# Antibody substitutions at a tryptophan site on a DUF4397 protein

A loop tryptophan, flanked by acidic residues and a hydrophobic patch, marks the site where an antibody Fv is modelled on a DUF4397 domain-containing protein from Pseudomonadota. All structures and all effects on binding described here are computed, not measured.

Target sequence: MTQLSVSKCDNELYVIAIPVSPNGGTAAVEVLHISSGYNDPVNYSINLGSVLVPGGTYSITMMGINWGGPAAFAVNLNGTPYTFSDGSGKLGLVWNQSVNVTVNR

Starting Fv: VH: QVQLVQSGAEVKKPGASVKVSCKASGYTFIRHNIHWVRQAPGQGLEWMGRISPLIGFPKYAPRLQDRVTMTRDTSTSTVYMELSSLRSEDTAVYYCAREVRNKETGDVGMKYWGQGTTVTVSS VL: DVVMTQSPLSLPVTLGQPASISCKSSQSLLLSKGNTLLNWFQQRPGQSPRRLIYKVSKRSSGVPDRFSGSGSGTDFTLKISRVEAEDVGVYYCMQDLQSPYTFGQGTRLEIK

Here is the predicted structure of the unmutated complex.
């Protein structure tokens, strides 16, 4: 089981999986798209095996978008935390990080 | 003043394609997503998909995924919806709708709507 | 897909009287505590849809306070406290929790 969970999303998060091995297919997959306002609690979890091909290797791209004020994102991908915060007020795409993951059978 | 102005009515034959435009003004184009929703005569609303102008990534309704393409042109602040292999059941009014952003509430719902574009598919 | 079921489908109402429209979802629309992604739209004859309510109960800007939304989980209600002539049209609930986003089949409100 390969889990992805989100505990912070200020404000908008896309998670896109791009196959990097042939047994994962050829098309990019939008794993999730969620939005949350300032101080809204977030607790979302998905089993990647439910939306991706088990055994496939994917580049998982986390794109965080800020609507204003501070930005914060927290993702746990297969037990590994990926976080971002920025107090500067920069708008638009503020976090763009990719990591390769093989989806467990 | 947020405005979404759509292209004019189209009449098409079965098997053809149609490309509807939605020109946005009154806001920063790349910062808000645009949805497409259609309505067949006398019927309800059907969500077709959404495009993010910022990241250029569309999401399509599965029923239409093989026939629909959504694109954007940031230089003209315009989104496009193209539907191929047209059938008579594709006769509908096609709407674009912009999401609203409110950081305090997290509201991203479809608030601003275009005037609609009638597409008629007949032999 | 999340199925949205409205009732009634036709709602004749006397001017000045209340109206109530039910919407039920096949799955919970709760994203997180305080965030239930249920919307209501009004479509007047010959016009584009207009959003009335988002997040169950929050009125969009410019929407009169005679419109209110309530509900939780899978059961939602739109109420109009006193129907006016301009309220004639079709009302849709919509979920935007998960793709594909889905609308109810619509409730036609008419003045009798």
């Amino acid at each position: 089981m390969t889990q992805l969970s989100v505990s912070k999303c200020d404000n908008e998060l896309y998670v896109i999986a791009i196959p990097v091995s042939p047994n994962g297919g050829t098309a990019a997959v939008e794993v999730l798209h969620i939005s949350s306002g300032y101080n809204d609690p977030v607790n979302y979890s998905i089993n990647l095996g439910s939306v991706l091909v088990p055994g496939g290797t994917y580049s998982i791209t986390m794109m965080g978008i800020n609507w204003g004020g501070p930005a914060a994102f927290a993702v746990n991908l297969n037990g590994t935390p990926y976080t971002f915060s920025d107090g500067s007020g920069k708008l638009g795409l503020v976090w763009n990080q990719s990591v390769n993951v093989t989806v467990n059978r | 003043q947020v405005q979404l102005v759509q292209s004019g009515a189209e009449v098409k034959k079965p098997g053809a394609s149609v490309k509807v435009s939605c020109k946005a003004s009154g806001y920063t184009f790349i910062r808000h997503n645009i949805h497409w929703v259609r309505q067949a005569p006398g019927q309800g609303l059907e969500w077709m998909g959404r495009i993010s102008p910022l990241i250029g990534f569309p999401k399509y309704a599965p029923r239409l995924q093989d026939r629909v393409t959504m694109t954007r042109d940031t230089s003209t602040s315009t989104v496009y919806m193209e539907l191929s292999s047209l059938r008579s059941e594709d006769t509908a009014v096609y709407y674009c709708a912009r999401e609203v952003r409110n950081k305090e509430t997290g509201d991203v719902g479809m608030k601003y709507w275009g005037q609609g574009t009638t597409v008629t598919v007949s032999s | 897909d999340v199925v949205m079921t409205q009732s009634p489908l036709s709602l004749p109402v006397t001017l000045g009287q209340p109206a109530s429209i039910s919407c039920k979802s096949s799955q919970s629309l709760l994203l997180s505590k305080g965030n239930t992604l249920l919307n209501w739209f009004q479509q007047r004859p010959g016009q584009s849809p207009r959003r009335l309510i988002y997040k169950v109960s929050k009125r969009s800007s410019g929407v009169p306070d005679r419109f209110s939304g309530s509900g939780s989980g899978t059961d939602f209600t739109l109420k109009i406290s006193r129907v006016e002539a301009e309220d004639v049209g079709v009302y849709y609930c919509m979920q935007d929790l998960q793709s594909p986003y889905t609308f109810g089949q619509g409730t036609r409100l008419e003045i009798k």

Binder residues carry HC (heavy chain) or LC (light chain), and unprefixed residues belong to the target. Numbering is sequential along each chain. Each mutant derives from the parent sequence, the best design at that point.

## Mutant 1

For variant HC R101W/V108N, predicted affinity is lower than for the parent sequence. HC R101 forms a salt bridge with E12, which tryptophan exchanges for packing against N11, S35 and S36 while still touching W67. HC N108 loses the valine's contacts with S35 and W67, suggesting that a polar amide suits this spot poorly, although the two effects are not separated.

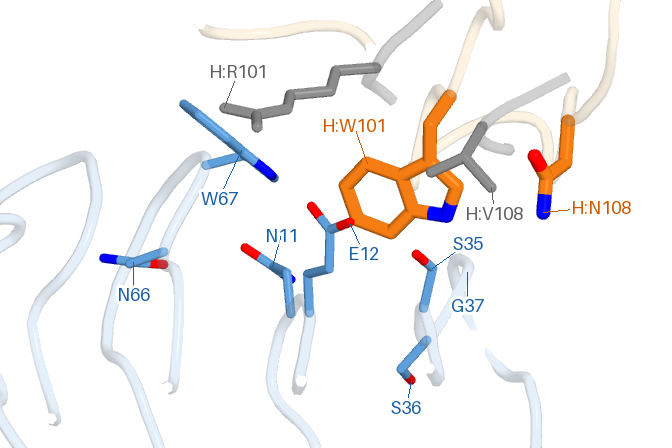
HC R101W/V108N near E12, S35 and W67, with old side chains gray, new ones orange and target residues blue. In every panel, a dashed line is a polar contact in that particular model; the text goes by what most predictions agree on, which may be fewer bonds.

## Mutant 2

With HC R50E/L54I and LC Y101F, the modelled association seems to deteriorate. The charge reversal removes the HC R50 salt bridge to E30 and brings an acid toward an acidic surface, a plausible cost even though HC K59 now pairs with E30. HC I54 keeps G92 but trades I65 for L93, and LC F101 loses a marginal contact with H33.

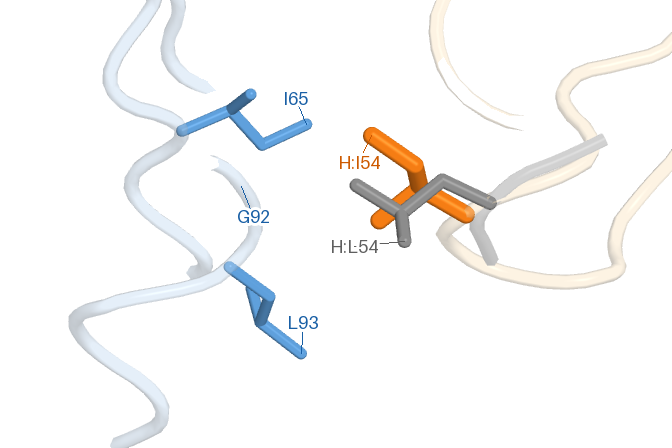
HC L54I beside I65, G92 and L93.

## Mutant 3

Computationally, the binder carrying HC N33R/N102Y/K103A binds far less favorably than the parent sequence. No reliable complex emerges, so only the original contacts offer clues. HC N33 hydrogen-bonds to E12 and Y14, HC N102 grazes W67, and HC K103 engages D10, N11, Y38 and the G68–P70 loop. Alanine lacks the lysine's reach, and arginine may crowd the asparagine's site.

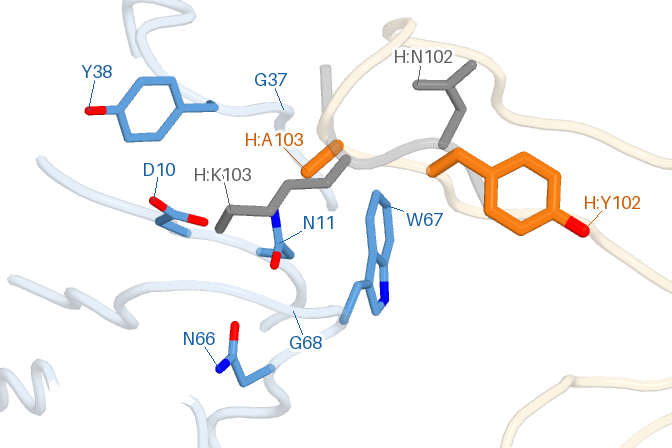
HC K103A/N102Y laid onto the parent pose, near D10, Y38 and W67.

## Mutant 4

The HC R50V/S52I/K103D variant is predicted to bind much worse, and its placement is uncertain. The substitutions remove the cations that pair with E30 and D10, and the new aspartate may repel D10. Isoleucine also adds bulk where HC S52 just reaches Y14.

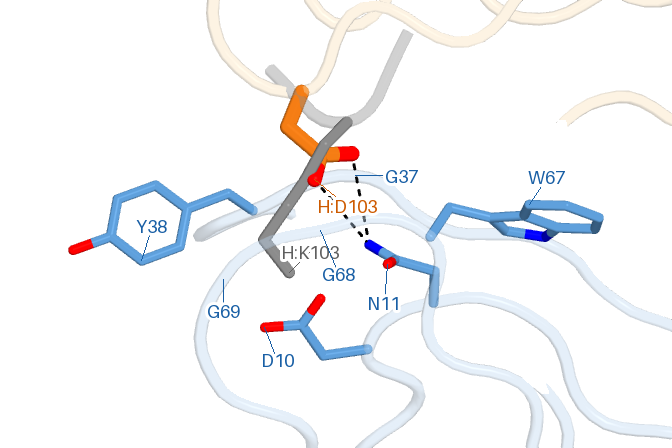
HC K103D with D10, N11 and Y38.

## Mutant 5

Variant HC I55L/K103Y has a predicted affinity similar to that of the parent sequence, which is retained. Leucine preserves the hydrophobic packing against Y14 and M63. Tyrosine gives up the D10 salt bridge but keeps the backbone hydrogen bond with Y38 and lies against W67, G68 and G69. This packing, with a new backbone bond between HC E104 and Y38, may offset the lost charge.

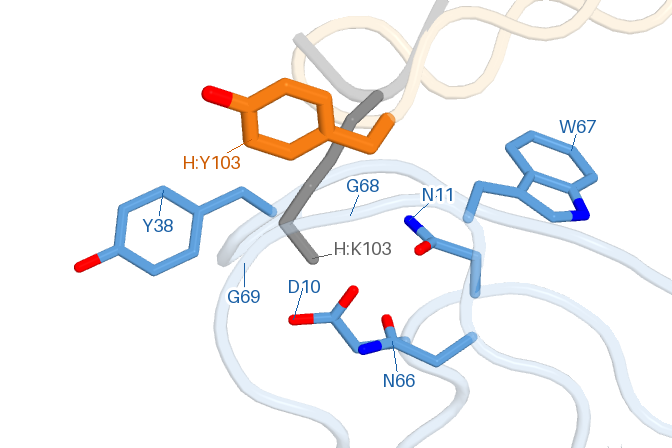
HC K103Y among D10, Y38, W67 and G68.

## Mutant 6

With HC K103W/G106W and LC S32W, the computed association deteriorates sharply, leaving no dependable pose. In the parent, HC G106 lies close to S36, G37, D40 and W67, while LC S32 hydrogen-bonds to the P41 backbone. Large indoles at these small positions and in place of the lysine may keep the loops from seating.

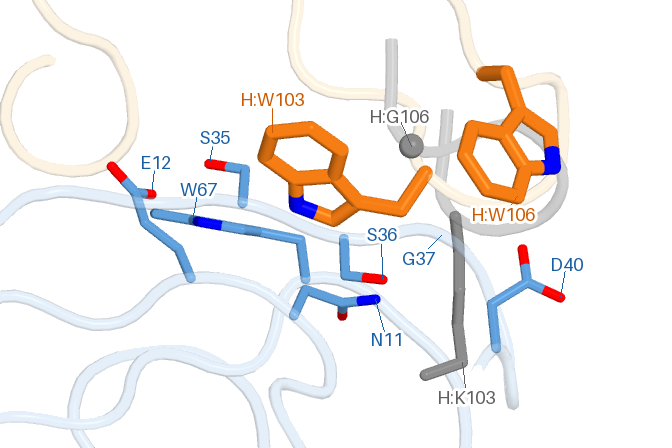
HC K103W/G106W with N11, S36, D40 and W67.

## Mutant 7

In the calculations, the binder carrying HC S52Y/G106W compares very unfavorably with the parent sequence. Both positions go from glancing contact to packing, tyrosine against Y14 and I65 and tryptophan against S36, G37 and D40. However, HC L54 loses I65 and LC S32 loses its bond to P41, so the added bulk appears to displace existing contacts.

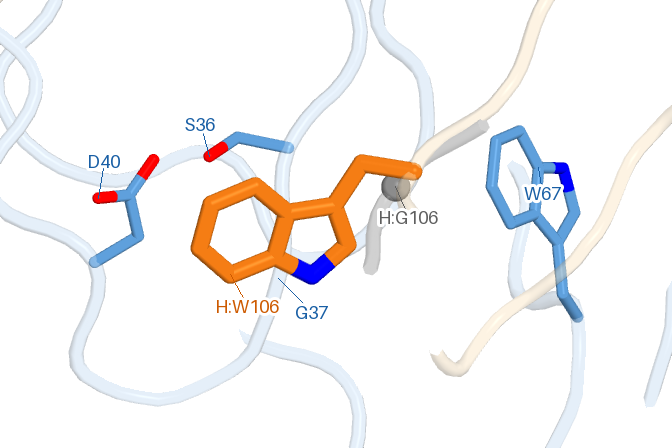
HC G106W beside S36, G37, D40 and W67.

## Mutant 8

The HC N33D/I55L/K111D variant is expected to bind worse. HC D33 keeps the hydrogen bond to Y14 but replaces the one to E12 with a close approach of two negative charges. That repulsion is the likeliest cause, since HC L55 preserves packing and HC position 111 makes no stable contact before or after.

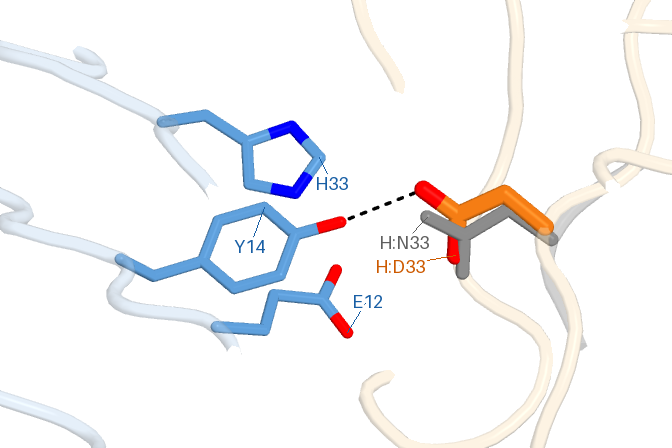
HC N33D near E12, Y14 and H33.

## Mutant 9

For variant HC R31M/N102L, computed affinity is about unchanged, and the parent sequence stays. Methionine touches G92 where arginine touches L91, and leucine loses a faint contact with W67. Both positions appear peripheral.

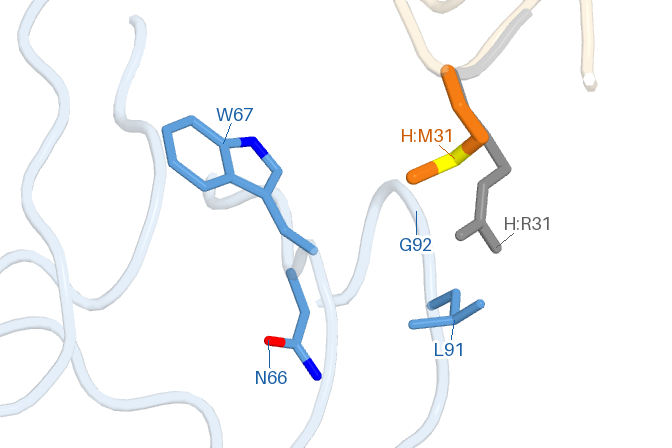
HC R31M with W67, L91 and G92.

## Mutant 10

With HC I55Q/N102I and LC Y101A, the predicted association weakens greatly, and the binder cannot be placed with confidence. Glutamine introduces a polar group where HC I55 rests against Y14 and M63, which may disrupt hydrophobic packing. The other two original residues only brush W67 and H33, but their replacement could also contribute.

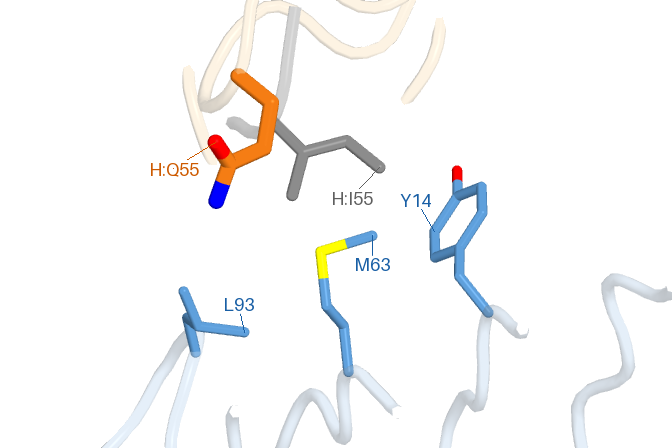
HC I55Q near Y14, M63 and L93.

## Mutant 11

Computationally, the binder carrying HC S52T and LC K55F binds less favorably than the parent sequence. Threonine gains packing and a hydrogen bond with Y14, but phenylalanine offers nothing in place of the LC K55 salt bridge to D40. HC N33 also loses its bond to E12. These polar losses seem to outweigh the gain.

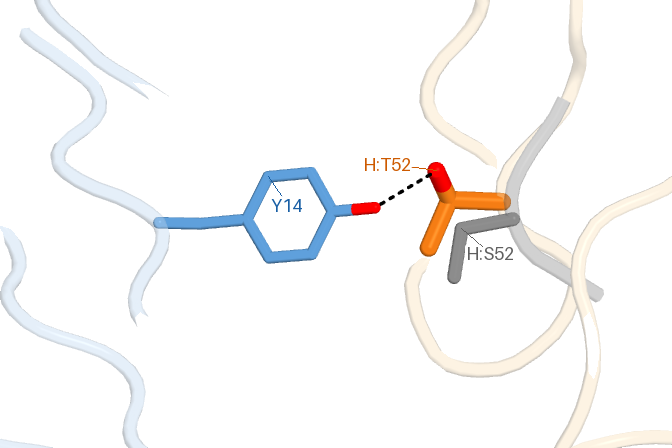
HC S52T beside Y14.

## Mutant 12

The variant with HC V108I and LC G34R is predicted to bind better and becomes the parent sequence. Isoleucine keeps W67 and contacts E12 instead of S35, perhaps filling the space more fully with its extra carbon. Backbone hydrogen bonds appear from HC K103 to N11 and from HC G106 to S35, while the D10 salt bridge is lost. LC R34 makes no stable contact here, though a contribution cannot be excluded.

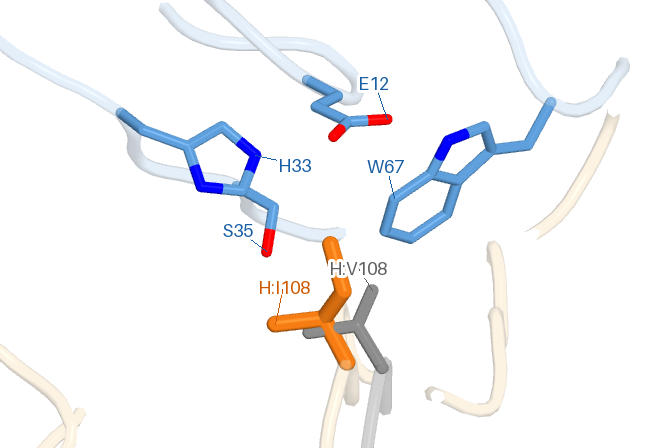
HC V108I among E12, H33, S35 and W67.

## Mutant 13

Variant HC K103I/T105Q has far lower predicted affinity than the parent sequence. Isoleucine touches W67 and G68 but loses the backbone hydrogen bonds to N11 and Y38, possibly because its β-branched side chain alters the loop's shape. Glutamine loses the threonine's slight contacts with G37 and D40, and the bond from LC S32 to P41 also disappears.

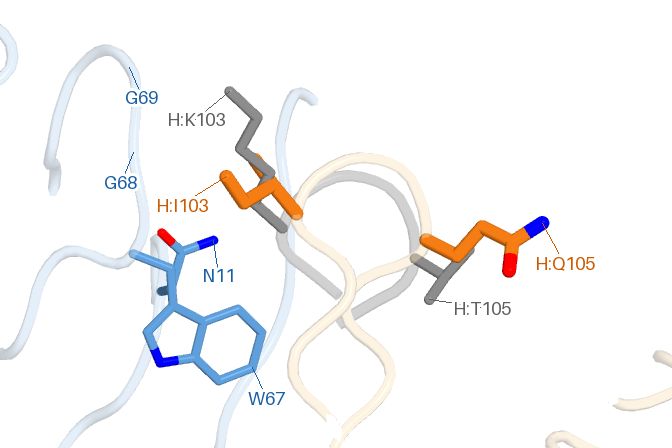
HC K103I/T105Q near N11, W67 and G68.

## Mutant 14

With HC P53I/E104Y, the modelled association seems to improve, and both substitutions are carried forward. Neither new side chain contacts the target consistently, and neighboring contacts are both gained and lost, so the structure gives no clear explanation. Removing a glutamate near D40 may relieve repulsion.

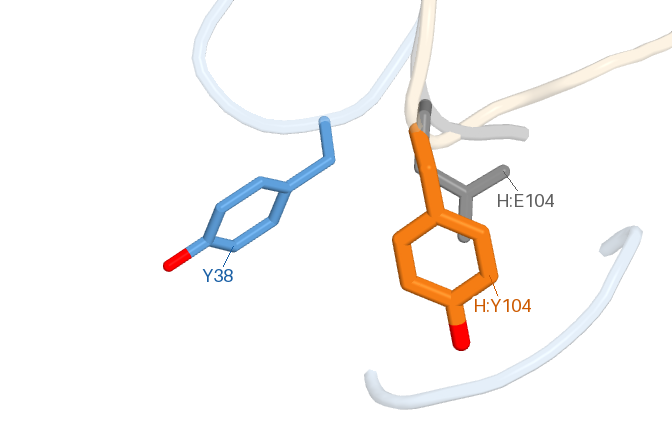
HC E104Y beside Y38.

## Mutant 15

In the calculations, the binder carrying HC R101N/T105S and LC S99A compares favorably with the parent sequence and replaces it. Asparagine stays against W67 without the arginine's salt bridge to E12, so that bridge appears dispensable in this background. The other two positions make no stable contact. HC K103 gains packing with G37 and a hydrogen bond to the P70 backbone, suggesting a better-seated loop.

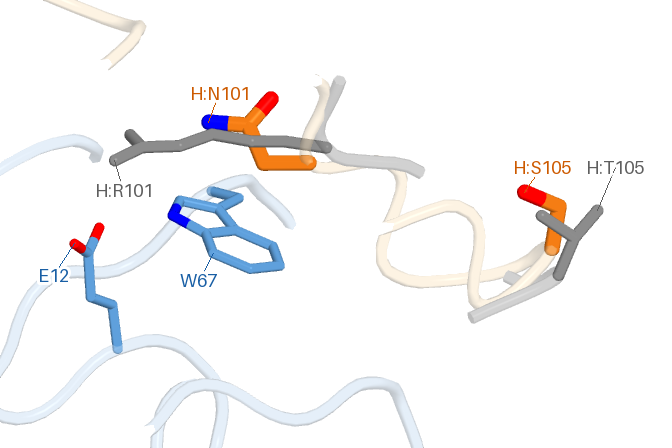
HC R101N/T105S with E12 and W67.

## Mutant 16

The HC N33Y/N101L variant is expected to bind much worse and yields no trustworthy pose. Tyrosine is probably too large to reproduce the HC N33 hydrogen bonds to E12 and Y14. Leucine, replacing an asparagine that touches W67, may share the cost.

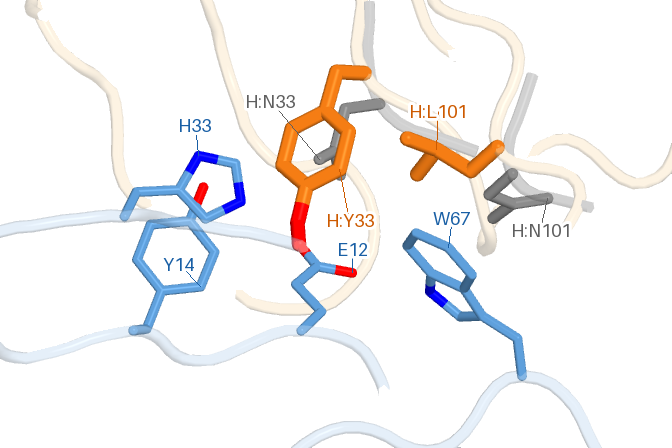
HC N33Y/N101L with E12, Y14, H33 and W67.

## Final design and target preferences

The best design is mutant 15, which accumulates HC P53I/R101N/E104Y/T105S/V108I and LC G34R/S99A and is predicted to bind far better than the starting Fv.

Final Fv: VH: QVQLVQSGAEVKKPGASVKVSCKASGYTFIRHNIHWVRQAPGQGLEWMGRISILIGFPKYAPRLQDRVTMTRDTSTSTVYMELSSLRSEDTAVYYCAREVNNKYSGDIGMKYWGQGTTVTVSS VL: DVVMTQSPLSLPVTLGQPASISCKSSQSLLLSKRNTLLNWFQQRPGQSPRRLIYKVSKRSSGVPDRFSGSGSGTDFTLKISRVEAEDVGVYYCMQDLQAPYTFGQGTRLEIK

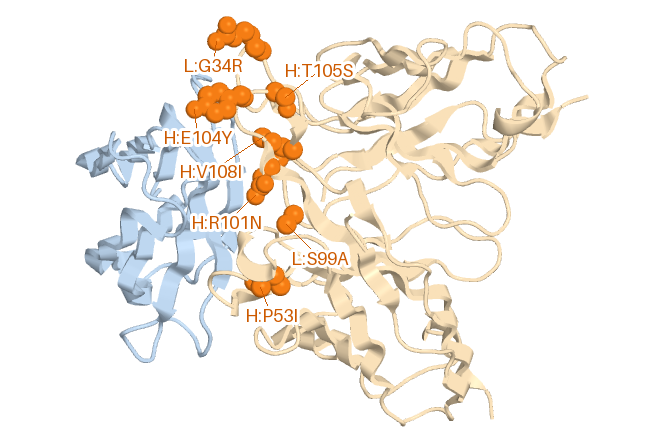
The whole final complex, with the target pale blue, the binder pale orange and side chains that differ from the start as orange spheres.

The final interface is modelled with confidence. In it, HC K103 again pairs with D10, HC Y104 lies against Y38, and LC R34 hydrogen-bonds to the N39 backbone. LC L31 contacts I34, V42 and Y44, while LC S32 and LC N35 hydrogen-bond to D40.

The predictions favor a small neutral amide at HC 33 for E12 and Y14, a cation at HC 50 for E30, and polar LC partners for D40. Aliphatic residues at HC 54 and HC 55 cover I65, M63 and Y14, with HC F57 against I16. Around W67, the favored combination is asparagine at HC 101 and isoleucine at HC 108. HC 103 should preserve its backbone pairing with Y38, as lysine does and, in one mutant, tyrosine does.

The predictions disfavor acids facing D10, E12 or E30, large residues at HC 33, HC 52 or HC 106, and polar residues at HC 55 or HC 108. Because every mutant combines substitutions, these preferences for single positions remain inferences.